# A helical minibinder against a DUF4241 domain

The surface covered by this binder combined exposed aromatic rings with charged side chains. It ran from an acidic patch, past a loop bearing a tryptophan, to a set of strands that presented another tryptophan among arginines and tyrosine. It belonged to a DUF4241 domain-containing protein from Streptosporangiaceae, and the binder was a 73-residue miniprotein with three helices.

Target sequence: MTNSTTEKSFIGVPIEGYVYSVQKVDQLPVEQLAPLFQAIQDDPTILRYGWTQYTPYFNDGEVCEFSAGDVWFLTEQNKSELDEEGVPEDEVDYDDFAVSWNDSLGKRPRTWDYQARQYIYGDYSGPDEARYDHCMALSEAVTSGKFDHALLRLFGDHAKITVHKDRIVVDEYDHD

Starting design: SREKRRERKIMFEIVKQYIKRLMKRFTEFEIPDNFEIIQVVLKELLKENGFEVTDEEVQDLFNNAIDELSRQR

The predicted pose of the binder on its target:
């Protein structure tokens, strides 16, 4: 059987063997991730967005794998509602603004397709379909595992990422 | 509203814990394949915890829990 596995090399010699601690999905290049961020960056109605990423210190005796959490998006409408409610910035729970929970982004209903063994997404309902689709696409890419190497290289482990219009802020994320 | 968001979070944690228990016994596909039965159980569970929810609300909570928990597997 001809194996299509890519051989690794360094300094002009092949690397024979590899020790796997965890099976990883195939990684995609950062160039595919950048346009997804740029679409959000270009939308003036999204004030900032972010997520957390880390390798857990403990997983009940199972392998600890790096992962990125859901991406939250703070829209102008979200900010206006938080201001009206008097919520201090340090008390905001940004999980409320992930695509799955953020009413300001709108919604696509989904149903489970037994034959395809996957969800089928229906018609959009909300104020801005393109914005919703861009937010969903970025969130799906970040959480897919397909960009874990790129995300680790850019932002590190145990990190909280906040993307502003003019800078990305990376803070230490205290978890567990 | 702030209170609405807080209530959704409580409901979501309840649903996640139930689905997490199911994932110890059933595969990733067996759980959504049986949503009709699970929906009835989840509505009763949420009602016992003081939450009256529509079928659509339960479906959203369930689907979001499946998504989150499947990524952790």
């Amino acid at each position: 059987m001809t194996n299509s596995t890519t051989e690794k090399s360094f300094i002009g010699v092949p690397i024979e063997g590899y020790v796997y601690s965890v099976q990883k999905v195939d990684q995609l290049p950062v160039e595919q991730l950048a346009p997804l961020f740029q679409a959000i960056q270009d939308d003036p109605t999204i004030l900032r967005y972010g997520w957390t990423q880390y390798t857990p210190y403990f997983n009940d005796g199972e392998v600890c794998e790096f992962s990125a959490g859901d991406v939250w998006f703070l829209t102008e409408q979200n900010k206006s509602e938080l201001d009206e409610e008097g919520v201090p910035e340090d008390e905001v729970d940004y999980d409320d603004f992930a695509v799955s929970w953020n009413d300001s982004l709108g919604k696509r209903p989904r149903t489970w397709d037994y034959q395809a063994r996957q969800y089928i997404y229906g018609d959009y309902s909300g104020p801005d379909e393109a914005r919703y689709d861009h937010c969903m696409a970025l969130s799906e890419a970040v959480t897919s595992g397909k960009f874990d190497h790129a995300l680790l290289r850019l932002f590190g482990d145990h990190a909280k990422i906040t993307v502003h219009k003019d800078r990305i802020v990376v803070d230490e994320y205290d978890h567990d | 509203s702030r209170e609405k968001r807080r209530e959704r979070k409580i409901m979501f944690e309840i649903v996640k814990q139930y689905i997490k228990r199911l994932m110890k016994r059933f595969t990733e596909f067996e759980i959504p394949d049986n949503f009709e039965i699970i929906q009835v159980v989840l509505k009763e569970l949420l009602k016992e915890n003081g939450f009256e929810v529509t079928d659509e609300e339960v479906q959203d909570l369930f689907n979001n829990a499946i998504d989150e928990l499947s990524r952790q597997r």

All structures and effects on binding described here came from computational prediction, and none was measured at the bench.

At the start, the binder's helix 1 faced the acidic patch and target W101, helix 2 lay against target W112, Y114 and R117, and helix 3 reached target D70, W101, K107, R110 and Y119. Each mutant was made from the best design so far, called the working design, and compared with it.

## Around the target's W101 and R110

In the prediction, N64D appeared to compromise binding severely. Binder N64, on helix 3, had rested against target W101 and hydrogen-bonded to R110, whereas the mutant could not be placed on the target with confidence. Aspartate might seem a natural partner for arginine, but it lacks asparagine's hydrogen-bond donor and is costlier to remove from water. A neutral amide probably suited this spot beside a tryptophan better.

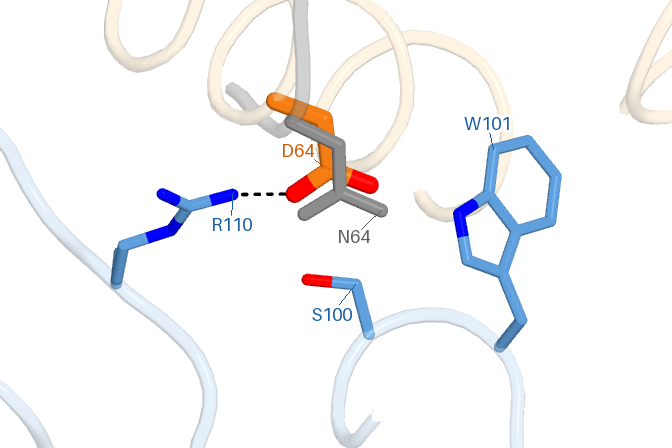
Binder mutation N64D, with the old side chain in gray, the new one in orange, and target S100, W101 and R110 in blue. The close-ups each come from a single predicted structure, whose polar contacts are dashed; the text counts only contacts that most of the models share.

The mutant combining K4E, E56Y and N63Q was predicted to be a far worse binder than the working design. Binder K4, on helix 1, had no lasting target contact. On helix 3, E56 had formed a salt bridge with target K107, and N63 had packed against and hydrogen-bonded to R110 and Y119. Losing the acid or lengthening the amide could have disturbed that helix, but no reliable complex emerged to show which mutation mattered.

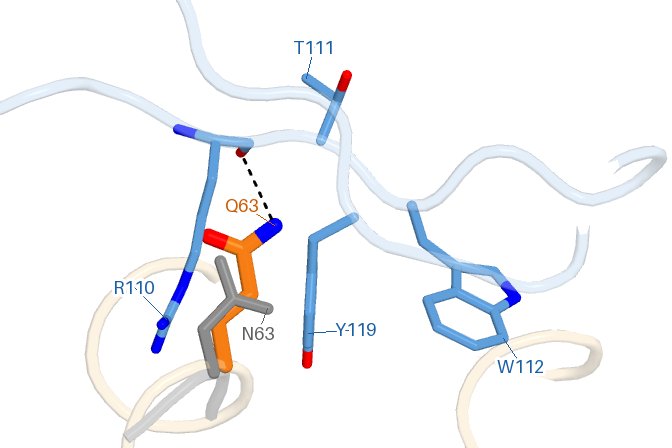
Binder mutation N63Q beside target R110, T111, W112 and Y119.

For F12W, D33W and F62Y together, the computed result was a large loss in binding. Binder F12 on helix 1 had leaned on target W101, and F62 on helix 3 had only grazed Y119. D33, on helix 2, had hydrogen-bonded to target W112, paired with R117 and packed against Y114. All three replacements added bulk and one removed a charge, so crowding or lost polar pairing was plausible, although the mutant's placement was too uncertain to tell.

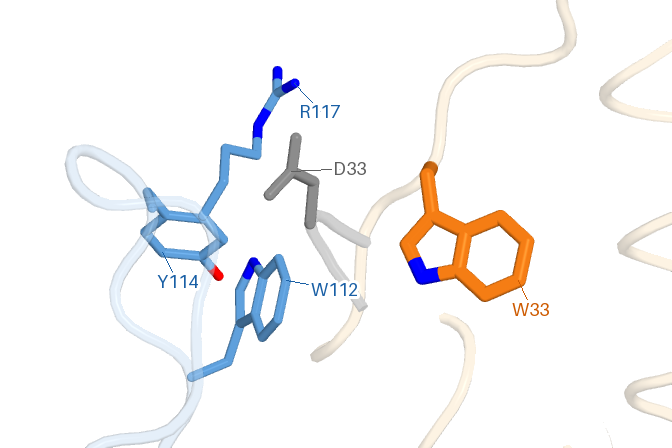
Binder mutation D33W, superimposed on the earlier design's pose, with target W112, Y114 and R117.

As modelled, R8A, L61N and I66F appeared to weaken binding greatly. Binder R8, on helix 1, had lain against target W101, hydrogen-bonded to its backbone and formed a salt bridge with D103; alanine kept none of this. On helix 3, L61 had also packed against W101, which asparagine scarcely reached, while position 66 stayed at the fringe of target Y119. Uncovering W101 was a likely cause, though no mutation was isolated.

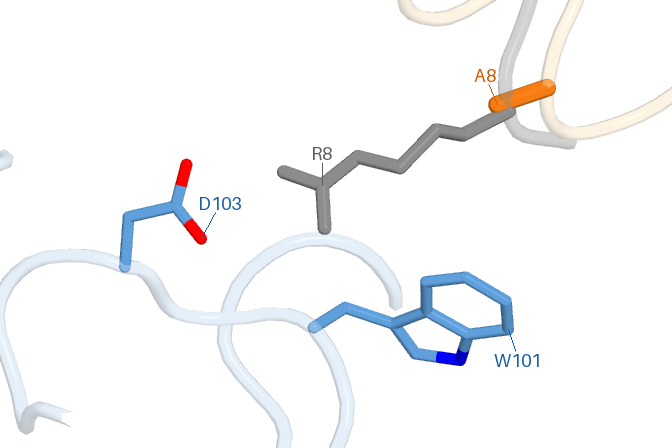
Binder mutation R8A near target W101 and D103.

The F12Y, N64S and R71F mutant was also a much poorer predicted binder than the working design. Binder Y12 still met target W101, but the short S64 only brushed S100 and W101 and lacked the hydrogen bond to R110. On helix 3, F71 gave up the arginine's salt bridge to target D70, and binder N63 lost hold of Y119 while gaining a hydrogen bond to the R110 backbone. These changes suggested a less securely seated helix 3. The starting sequence remained the working design.

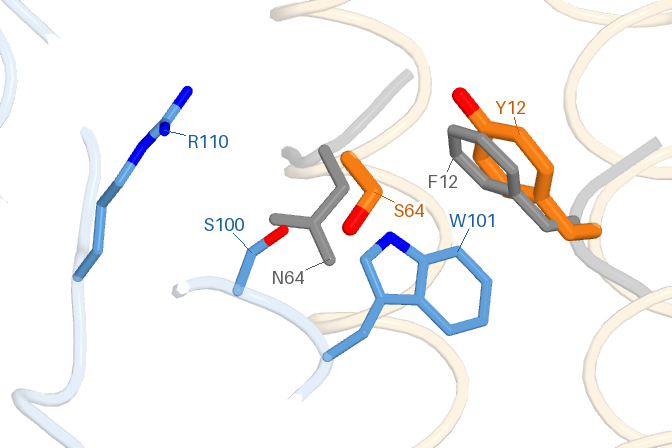
Binder mutations N64S and F12Y with target S100, W101 and R110.

## Helices 2 and 3 along the target's strands

With F29Y, E30Q and P32R, all on helix 2, the predicted result was a gain in binding over the working design. Binder Y29 lay against target W112 and R117 as phenylalanine had, and position 30 stayed out of steady contact. R32 preserved proline's packing against W112 and, being long and polar, also hydrogen-bonded to target Y119.

Helix 3 adjusted too: binder D67 gained packing and a hydrogen bond with Y119, while N63 exchanged its hydrogen bond to Y119 for one to the R110 backbone. Fuller engagement of Y119 may have explained the gain, but no mutation could be credited alone. All three were carried forward.

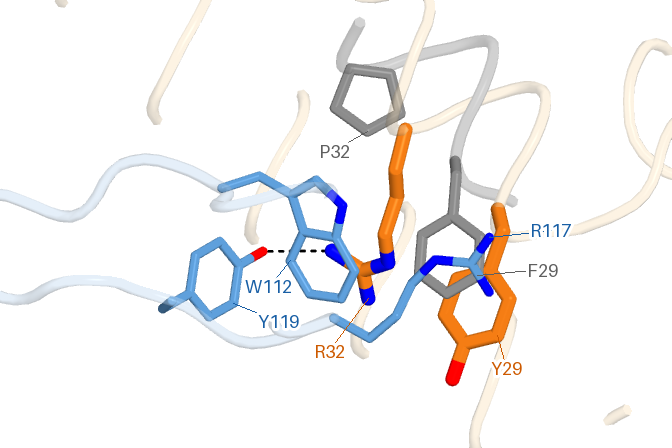
Binder mutations F29Y and P32R with target W112, R117 and Y119.

By computation, K9V, N64Y and R71I appeared to damage binding badly, leaving no trustworthy arrangement of the complex. Binder K9, on helix 1, had paired with target D93 and D96, while R71 had paired with D70 and rested on T143. Valine and isoleucine could not supply those charges. Tyrosine may also have been too large for the place N64 occupied by target W101 and R110. The mutant was set aside.

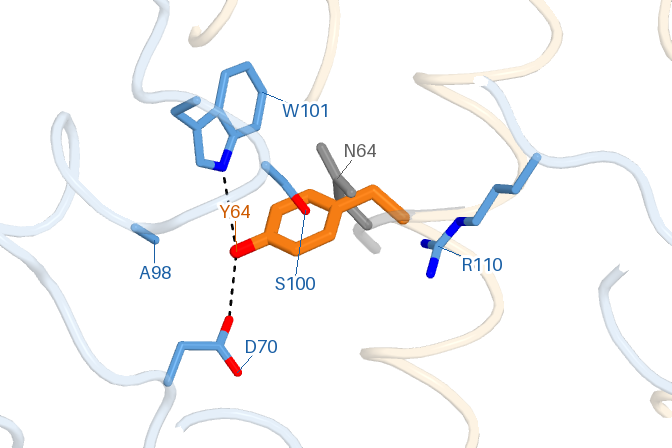
Binder mutation N64Y among target D70, A98, S100, W101 and R110.

The N63Y mutant was predicted to be a better binder than the working design. Binder N63 had packed against target R110 and Y119 and hydrogen-bonded to the R110 backbone. Tyrosine extended the packing to T111 and W112 and hydrogen-bonded to the W112 backbone instead. Here the gain belonged to a single mutation, probably because a broad ring covered the strand better than a small amide. Glutamine, tried earlier with other mutations, had offered length without a ring. N63Y joined the working design.

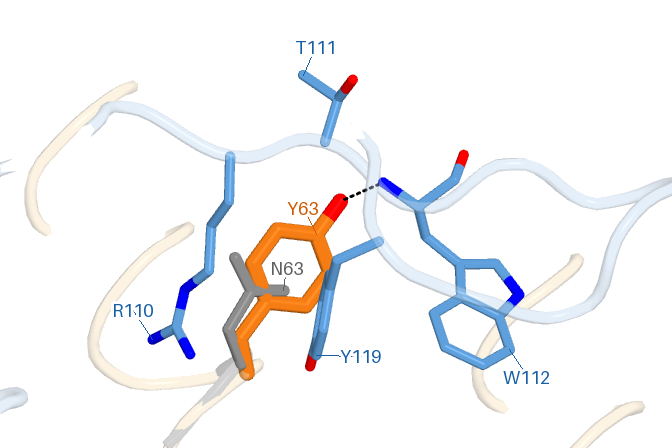
Binder mutation N63Y beside target R110, T111, W112 and Y119.

## Helix 1 and the flanks of helix 3

For F12N, R21I and E68K, predicted binding came out roughly level with the working design. Binder N12 still packed against target W101, and position 21 on helix 1 made no steady contact in either form. On helix 3, K68 formed a salt bridge with target D70 where glutamate had had no partner, and binder D60 gained one with R110. The extra charge pairs brought no clear net benefit, and the mutations were not kept.

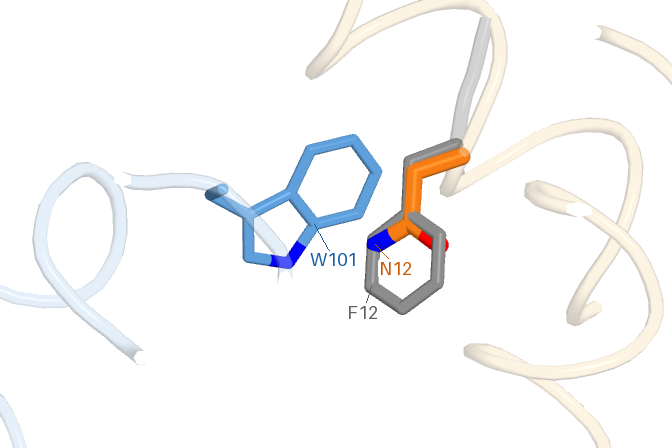
Binder mutation F12N next to target W101.

Modelled on its own, F12N appeared to be neutral and was not adopted. Asparagine again took over the ring's contact with target W101, and binder D60 again paired with R110. Position 12 therefore did not seem to need an aromatic residue. The comparison also implied that R21I and E68K together had added little.

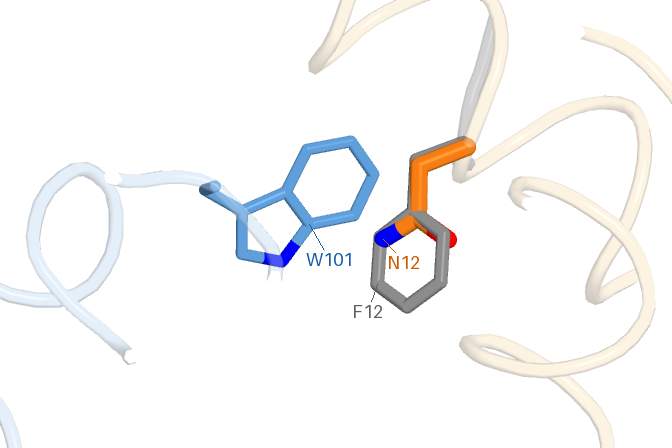
The single binder mutation F12N with target W101.

The Q59R mutant was predicted to be about as good a binder as the working design, which stayed unchanged. Both glutamine and arginine at this helix 3 position merely skimmed target R110 and T111. The added positive charge was presumably too peripheral to matter, even near a target arginine.

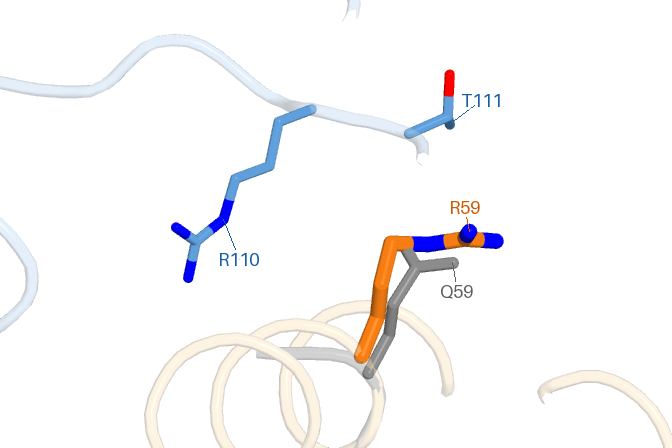
Binder mutation Q59R near target R110 and T111.

For K9N, the computed outcome was near parity in binding. The lysine's salt bridges to target D93 and D96 gave way to a hydrogen bond with D96, and binder R8 switched its salt bridge from D103 to D96. The acidic patch seemed able to accept alternative polar partners. Lysine was retained.

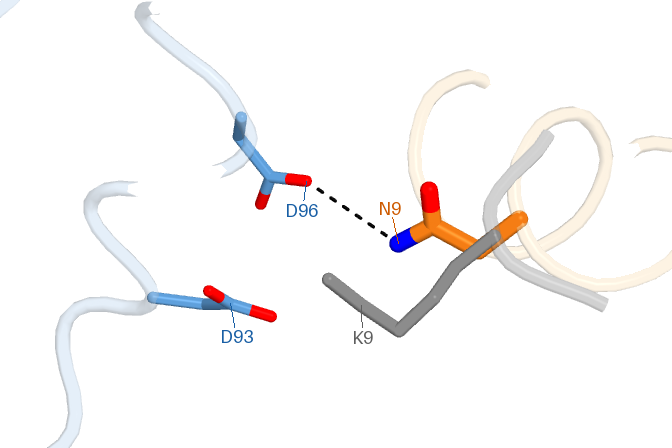
Binder mutation K9N facing target D93 and D96.

## The target's W112 and the edges of the site

According to the prediction, Y63F appeared to leave binding about the same. Phenylalanine kept the packing against target R110, T111, W112 and Y119 but, lacking a hydroxyl, lost the hydrogen bond to the W112 backbone. This pointed to the ring as the useful feature. Compensation was also possible, since binder D33 regained its hydrogen bond to W112 and salt bridge to R117, and binder F35 came against W112. The working design kept tyrosine.

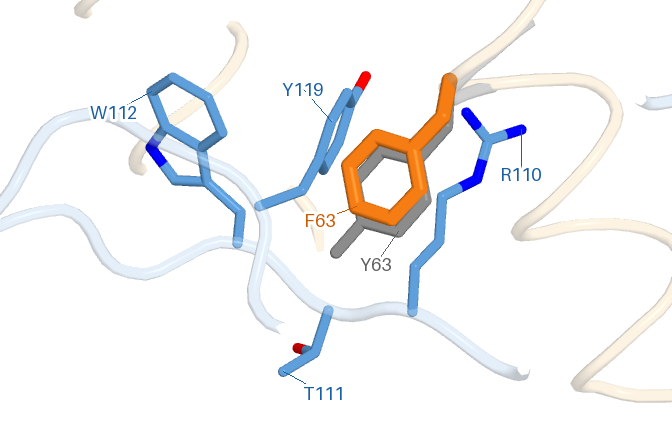
Binder mutation Y63F beside target R110, T111, W112 and Y119.

The R73K mutant was expected to bind about as well as the working design. At the binder's C-terminus, arginine had made glancing contact with target E65, and lysine lightly touched N59, V63 and E65. Exchanging similar charges at a loosely engaged end probably changed little, and the mutation was not kept.

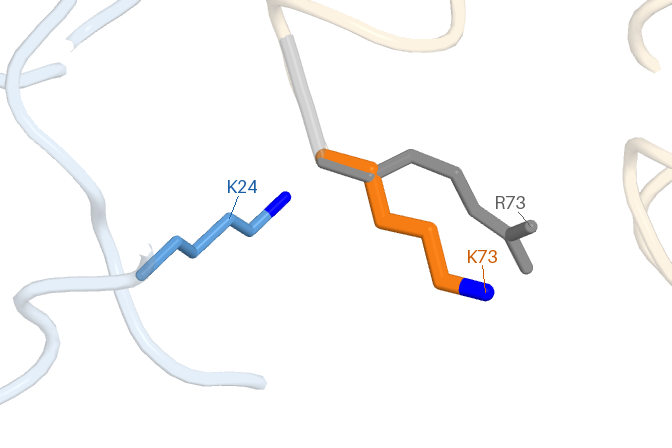
Binder mutation R73K with target K24.

For R8Q, R32L and I66V, the predicted result was a loss in binding relative to the working design. Binder Q8 still lay against target W101 but lost the hydrogen bond to its backbone and the salt bridge to D103. L32 likewise stayed against target W112 but could not hydrogen-bond to Y119, and position 66 had no steady contact before or after.

Elsewhere, the salt bridge to target E85 passed from binder R5 to R2, R5 settled against W101, binder D33 hydrogen-bonded to W112, and binder D67 stopped packing against Y119. Since packing survived at positions 8 and 32, the missing polar tips of the arginines were a reasonable explanation, though their shares could not be separated. These mutations were dropped.

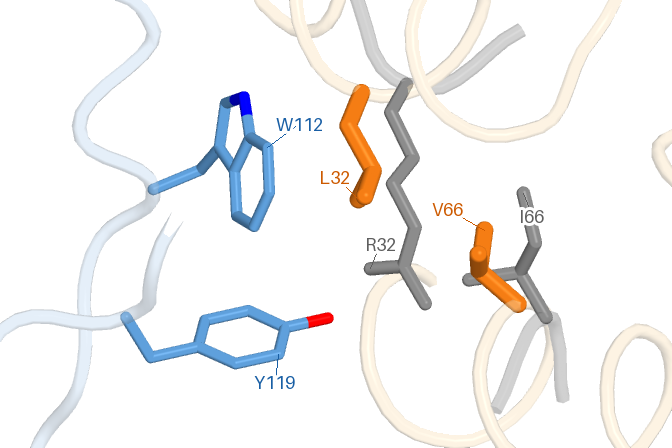
Binder mutations R32L and I66V with target W112 and Y119.

## The whole interface

The best design overall carried F29Y, E30Q, P32R and N63Y. It was predicted to bind better than the starting design, and its interface was modelled with confidence.

Final design: SREKRRERKIMFEIVKQYIKRLMKRFTEYQIRDNFEIIQVVLKELLKENGFEVTDEEVQDLFYNAIDELSRQR

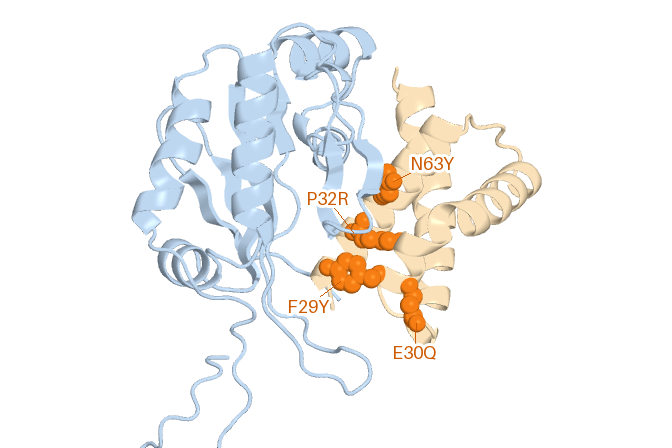
The final complex, with the target in pale blue, the binder in pale orange, and side chains that differ from the start as orange spheres.

The predictions favored a binder that covered the target's exposed tryptophans and made polar contacts around them. The clearest preferences were on helix 3: tyrosine or phenylalanine at binder position 63, against target R110 to W112 and Y119, and asparagine at 64, beside W101 and R110. Evidence from combined mutations also supported arginine at 8 and leucine at 61 against W101, an aromatic residue at 29, arginine at 32 and aspartate at 33 around W112, an acid at 56 for K107, and arginine at 71 for D70.

Binder positions 9, 12, 59 and 73 each tolerated a single substitution, and extra salt bridges did not guarantee a predicted gain. The predictions argued most directly against aspartate at 64. With less certainty about individual causes, they also disfavored serine or tyrosine there, shortening R8, enlarging several interface side chains at once, and replacing paired charges with hydrophobic groups.